# Tuning a minibinder against a Uma2 family endonuclease

The target was a Uma2 family endonuclease from Chloroflexota, possibly a single domain of the full protein. Its binding site spanned a helix and a neighbouring set of β-strands, with their connecting loops.

Target sequence: MAVERVRQMSVEAFLDFAEASEYRYEYIDGEPVKMSGGKLNHFRIIHRLQVLLDSLLAVTGCEVIASGMLVRVGESTLVDPDVSVVCGEPQTELGTRVLLNPTLVVEVLSPSSIDHDRVLKLNFYQSVASIQAYLIVEQDEMSVELYTRGEAGWDLRTFSRRDDEIPLDSLNCSLPLRDIYRQIEFGEA

The starting minibinder had 65 residues, including a short strand and two helices.

Starting sequence: VVERQFRMTVNLNEDIIQDRATLERYKAELLQFVEEKRAAGENARMTAAERRVLRMLEELIRRAR

Predicted complex (target, then binder):
């Protein structure tokens, strides 16, 4: 007989809790996890990405979804990527509160990001069949990791030069690093 | 000889995450790429993305038996 743990929430209870909170939360293995706040570069880079992707994906049948839309990545796990892209009809659950089928997820890392949390998210995203690409964007240096789904797992590429372009083959476009980092200043310790 | 992007195929399913030898090979591939940049006369300093990949691999190796 399983004893229900006091601190574990149902998905429905978590969604109500998160909607009432002044903070943003993810739902990791049945528990709410408070998300870190961002600094100015974090928000600027997210904005650059949203605008760039929206422009590149206009009239393609793909749609950019802003942060705050939770994505199901497991039976008891919902995450909140900084940017999501859905190609085709968005599939949702629990009304329209949880997205099931992103094609691209993007995360803009803060300096306080913990590497083990990132490993967990990479594993989560690998389990979601619709996700063809996962992009990790650094805010303190010009540096991007791209994980592209392949037959044998993820194809990992890194980009760090202003003239680099990030190929998003599943979306039939590419993202210039210079546009992602337009007018972003680095270098505070 | 000219490409300066680090590229590697990584399988992070449950079996690979627990396989220290495979994780060590991924780490060696990254470090070899850095060495190849230096041998080609380029700046061998790791980029932020390369350092983050290295840290991810080291964390996975630490968790592996």
């Amino acid at each position: 007989m399983a004893v229900e743990r006091v601190r574990q929430m149902s998905v429905e209870a978590f969604l109500d809790f998160a909607e009432a909170s002044e903070y943003r939360y993810e739902y990791i293995d049945g528990e709410p996890v408070k998300m870190s706040g961002g600094k100015l570069n974090h928000f600027r880079i997210i904005h650059r990405l949203q605008v760039l992707l929206d422009s590149l994906l206009a009239v393609t049948g793909c749609e950019v979804i802003a942060s705050g839309m939770l994505v199901r990545v497991g039976e008891s796990t919902l995450v909140d990527p900084d940017v999501s892209v859905v190609c085709g009809e968005p599939q949702t659950e629990l009304g329209t509160r949880v997205l099931l089928n992103p094609t691209l997820v993007v995360e803009v890392l803060s300096p306080s990001s913990i590497d083990h949390d990132r490993v967990l998210k990479l594993n989560f995203y690998q389990s979601v069949a619709s996700i063809q690409a996962y992009l990790i964007v650094e805010q303190d240096e010009m540096s991007v990791e791209l994980y592209t789904r392949g037959e044998a797992g993820w194809d990992l590429r890194t980009f760090s030069r202003r003239d680099d372009e990030i190929p998003l083959d599943s979306l039939n476009c590419s993202l210039p690093l210079r546009d992602i980092y337009r007018q972003i200043e680095f270098g505070e310790a | 000889v000219v490409e300066r992007q680090f590229r590697m195929t990584v399988n992070l399913n449950e079996d690979i995450i627990q396989d220290r030898a495979t994780l060590e090979r991924y780490k060696a591939e990254l470090l070899q790429f850095v060495e190849e940049k230096r041998a080609a006369g380029e700046n061998a300093r790791m980029t932020a993305a390369e350092r983050r990949v290295l840290r991810m691999l080291e964390e996975l190796i630490r968790r592996a038996r």

All structures and binding effects described here were computed, and none was measured. Each step mutated the binder and compared the result with the best design so far.

## Step 1: L12→V and V53→D

The binder's loop residue L12 rested against target L122, while V53, on its second helix, packed against target E145 and L156. With L12→V and V53→D, the design came out far behind in the prediction and was dropped.

It could not be placed reliably on the target, so its contacts were unknown. Pressing an aspartate between a leucine and another acid was a plausible cause, although shortening L12 may also have mattered.

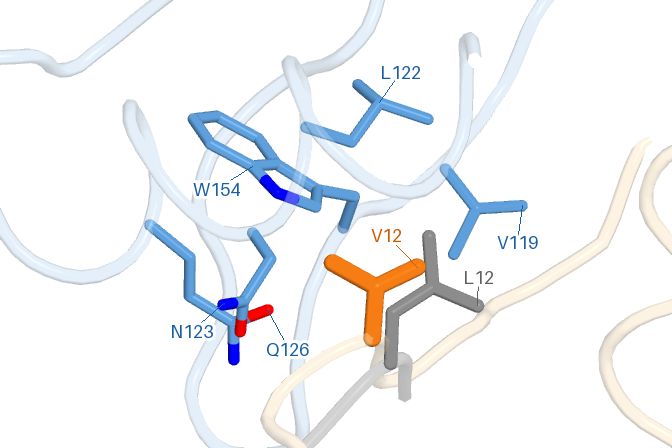
L12→V is shown near target V119, L122 and W154, with the old side chain in gray, the new one in orange and target residues in blue. In every panel, a dashed line is a polar contact in that particular model; the text follows the consensus of the predictions, so the two can differ.

## Step 2: I17→Q and R52→L

I17, in a binder loop, only grazed target N123. R52, on the second helix, touched target L109 and formed a salt bridge with E138, but also lay near the like-charged R118. The pair I17→Q and R52→L left the modelled interface about level and was not kept.

Q17 found no lasting partner, and L52 leaned on target R118. Losing an attraction and a repulsion together may have evened out.

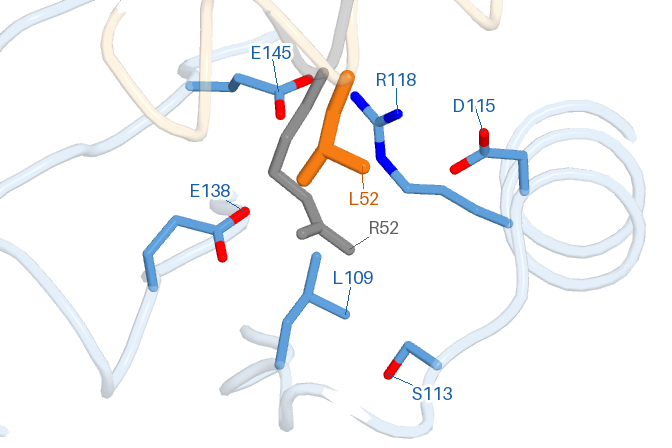
R52→L is shown with target L109, R118, E138 and E145.

## Step 3: M8→R and T47→S

The binder's strand residue M8 shared a backbone hydrogen bond with target L156, and its loop residue T47 packed against target S160. The variant carrying M8→R and T47→S was expected to be a weaker binder and was set aside.

R8 kept the backbone bond, whereas S47 only brushed the target. Either the charge beside a leucine or the loss of threonine's methyl group could have been responsible.

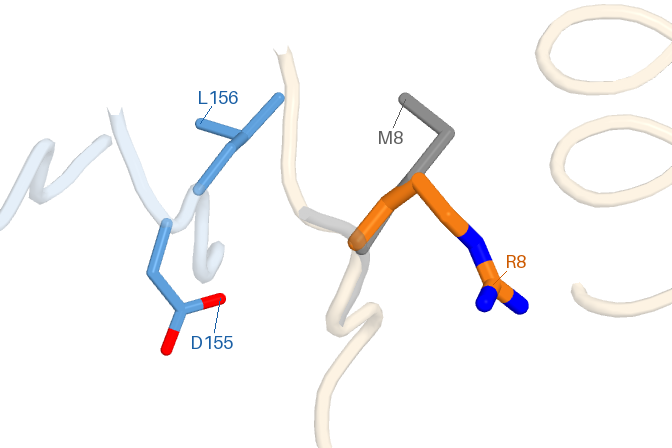
M8→R is shown beside target D155 and L156.

## Step 4: R63→E

Near the end of the binder's second helix, R63 lay against target H116. Reversing its charge with R63→E made little difference to the prediction, so the arginine stayed.

E63 hardly reached the histidine, suggesting that this peripheral contact contributed little.

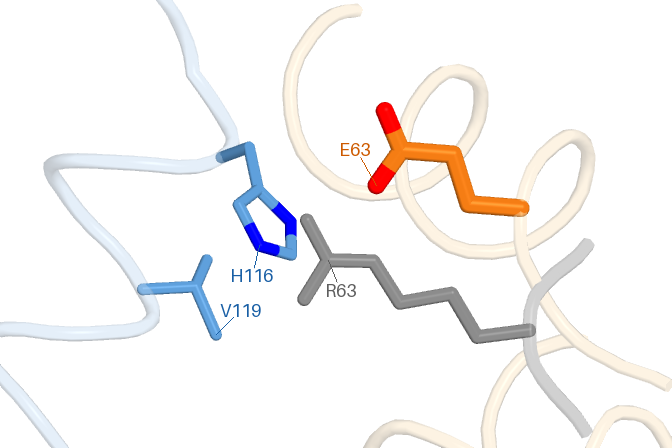
R63→E is shown near target H116 and V119.

## Step 5: V10→E and L12→I

V10, on the binder's strand, made a backbone hydrogen bond with target W154 and packed against L156. Binder L12 sat on target L122. Together, V10→E and L12→I were predicted neither to stabilize nor to destabilize the complex appreciably, and they were not adopted.

E10 lost both of valine's contacts, and I12 settled against target Y147. Meanwhile, binder R4 formed salt bridges with target D163 and D164, which may have offset the losses.

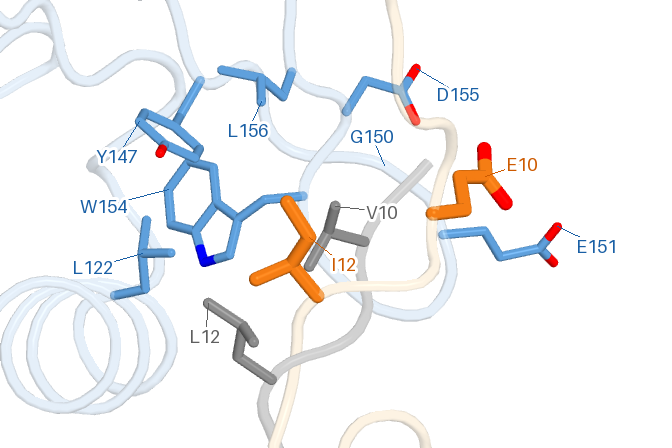
V10→E and L12→I are shown with target L122, Y147, W154 and L156.

## Step 6: F6→D

F6, just before the binder's strand, was hydrogen-bonded to target T158, backbone to backbone. After F6→D, the modelled interface deteriorated sharply, and the mutation was discarded.

No dependable binding position emerged. A backbone contact alone did not explain this sensitivity. The ring may have supported the binder's fold, or aspartate may have disfavored the extended shape needed for strand pairing.

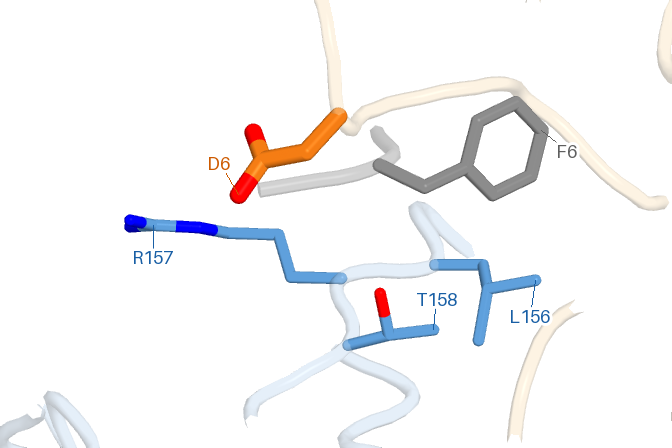
F6→D is shown alongside target L156, R157 and T158.

## Step 7: Q5→E

In the same binder loop, Q5 hydrogen-bonded to target R157 and touched F159. With Q5→E, the design came out ahead in the prediction and became the best design so far.

E5 packed against target R157 and formed a salt bridge with it. Glutamate is about the size of glutamine, so it probably supplied a complementary charge without needing more room. Nearby contacts shifted too: binder M8 now packed on target L156, and binder T9 hydrogen-bonded to target D155, while binder R7 lost its salt bridge to that aspartate.

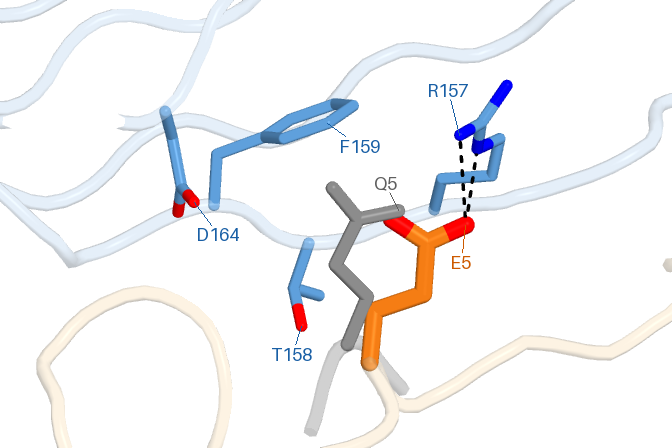
Q5→E is shown with target R157, T158 and F159.

## Step 8: K37→E and A48→S

K37, on the binder's first helix, barely reached target R161. A48, on the second, nestled against target E138 and E141, with a backbone hydrogen bond to the latter. Combining K37→E with A48→S was predicted to destabilize the complex greatly, and neither was retained.

E37 made no steady contact. S48 still touched target E141 but lost the hydrogen bond and the packing on E138. This close approach may have suited alanine better, though the two mutations were not separated.

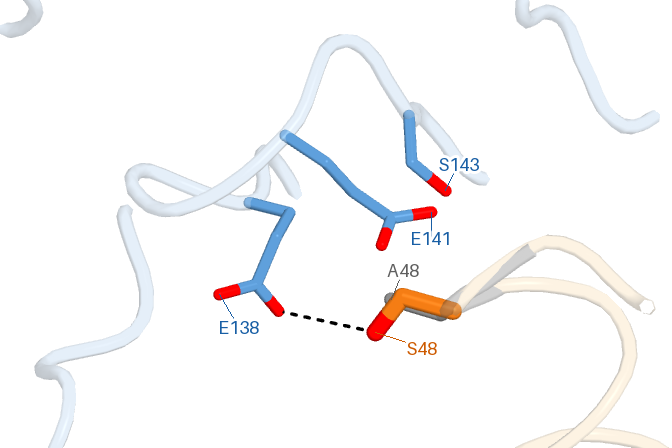
A48→S is shown among target E138, E141 and S143.

## Step 9: K37→A and R63→Y

Binder K37 again began with only a glancing contact to target R161, while binder R63 now packed against target V119. K37→A with R63→Y gave what was expected to be a much weaker binder, so it was abandoned.

A37 had no stable partner, and Y63 merely skimmed target H116. Binder R52 and L60 also lost contacts with the target helix. Since this step and the previous one both removed K37, the lysine may have mattered in a way its contacts did not reveal, but it was never changed alone.

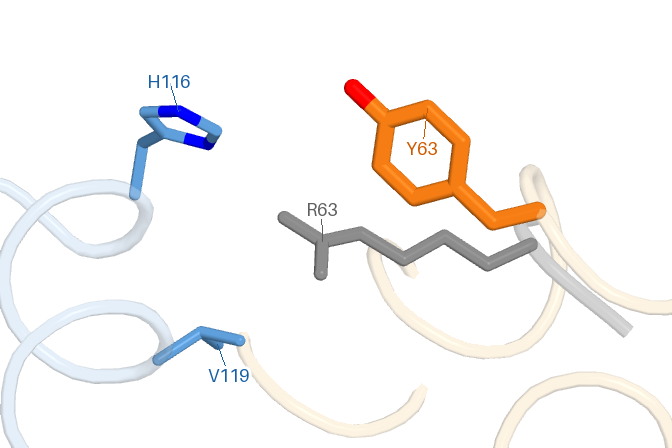
R63→Y is shown near target H116 and V119.

## Step 10: F33→Y and M56→L

F33, on the binder's first helix, had no consistent target contact, and M56, on the second, packed against target Y147. The modelled interface improved with F33→Y and M56→L, and both were carried forward alongside E5.

L56 touched target L122 as well as Y147, while Y33 just reached target R161. A branched, less flexible leucine may have fitted this hydrophobic patch better than methionine, but the gain could be credited only to the pair.

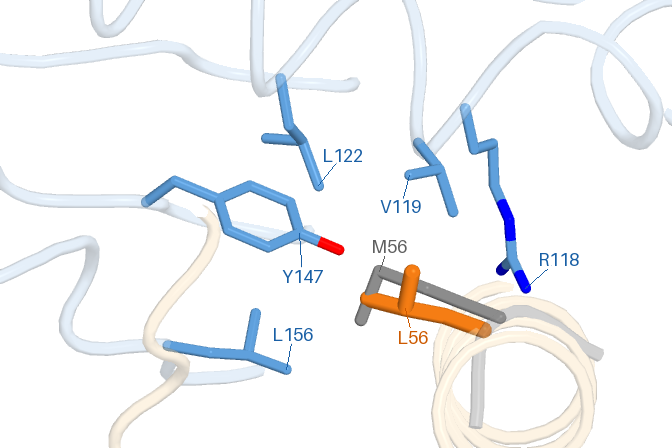
M56→L is shown with target V119, L122, Y147 and L156.

## Step 11: R4→E and E14→A

Of these two binder loop residues, R4 had no steady partner and E14 lightly touched target N123. The design with R4→E and E14→A came out behind in the prediction and went no further.

E4 formed a backbone hydrogen bond to target R161, and A14 made no lasting contact. These small changes offered no clear explanation.

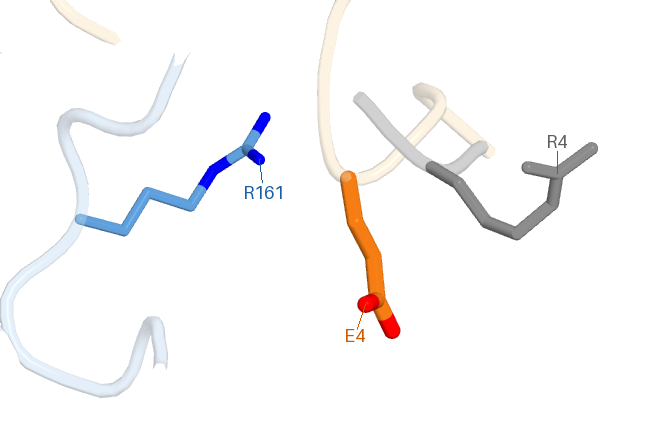
R4→E is shown near target R161.

## Step 12: R4→E

Here R4→E was made alone, replacing the same unpartnered binder arginine. It was predicted to destabilize the complex, so R4 remained.

E4 only grazed target R161. This mutation was evidently enough for a setback without E14→A. Because R4 had reached target D163 and D164 in step 5, an acid here may have been repelled by those aspartates.

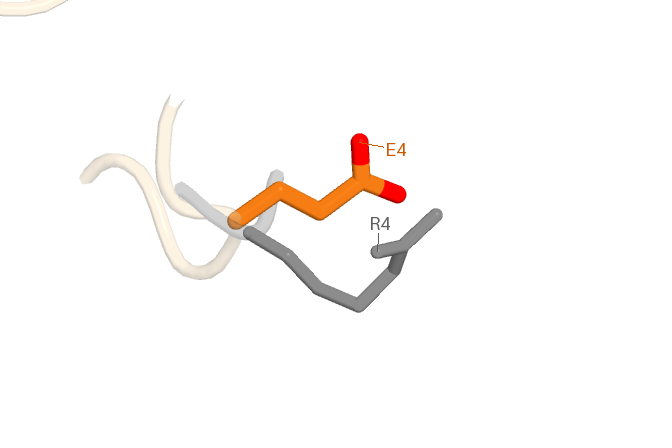
R4→E is shown, with no target residue close enough to be drawn.

## Step 13: T9→I

On the binder's strand, T9 hydrogen-bonded to target D155. The T9→I variant was expected to bind about equally well and was not taken forward.

I9 packed against target A152, G153 and D155, and binder R7 regained its salt bridge with that aspartate. Both threonine and isoleucine suit strands, and the new contacts probably compensated for the lost hydrogen bond.

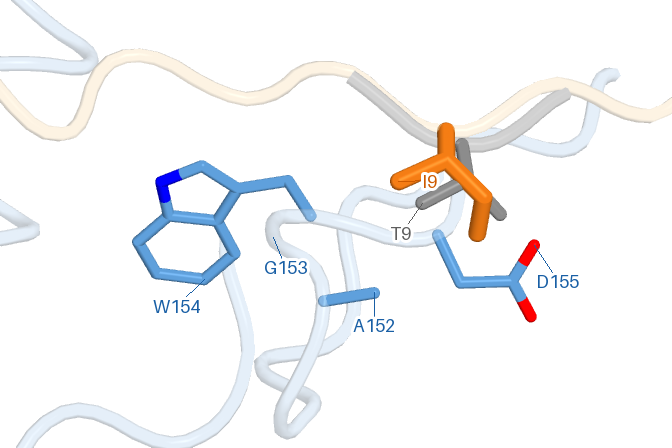
T9→I is shown with target A152, G153 and D155.

## Step 14: M8→Q

The binder's strand residue M8 both packed against target L156 and shared a backbone hydrogen bond with it. M8→Q put the design far behind in the prediction, and methionine was retained.

Q8 preserved the backbone bond but lost the packing. Together with the arginine in step 3, this suggested that the position needed a hydrophobic side chain as well as a well-placed backbone.

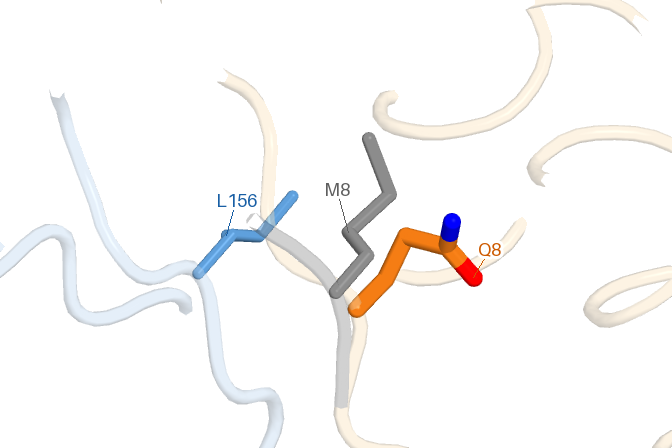
M8→Q is shown beside target L156.

## Step 15: T22→E

T22, on the binder's first helix, had no regular contact with the target. The modelled interface held steady after T22→E, and the mutation was left out.

E22 likewise found no partner, probably because the position lay away from the binding surface.

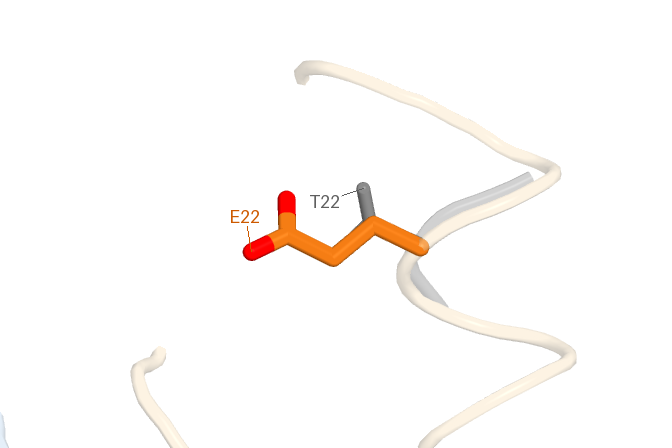
T22→E is shown, with no target residue near enough to appear.

## What this target wants from a binder

The best design overall came from step 10 and carried Q5→E, F33→Y and M56→L. It was expected to be a much stronger binder than the starting design, and its interface was predicted with confidence.

Final sequence: VVEREFRMTVNLNEDIIQDRATLERYKAELLQYVEEKRAAGENARMTAAERRVLRLLEELIRRAR

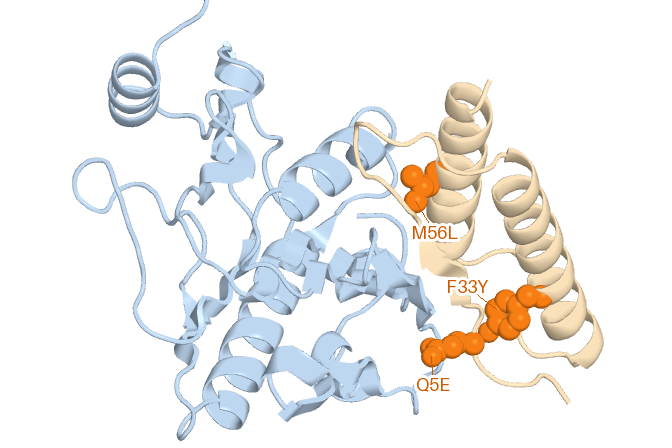
The final complex is shown with the target in pale blue, the binder in pale orange and the side chains that differ from the start as orange spheres.

The predictions favored a binder strand paired with target W154 and L156, with hydrophobic M8 covering the leucine. Just before that strand, they favored an acid at binder position 5, facing target R157, and the retention of R4 and F6.

On the binder's second helix, the favored design placed small alanines at 48 and 49 and hydrophobic V53 and L56 against target L156, Y147 and L122. Binder L12 added to that packing. Binder R51, R52 and R55 met target E141, E138/E145 and D115, respectively, although R52 had appeared replaceable in an earlier design.

The clearest changes to avoid, according to the predictions, were glutamate at binder position 4, aspartate at 6 and a polar side chain at 8. Paired mutations also advised caution about aspartate at 53, serine at 48, tyrosine at 63 and the removal of K37.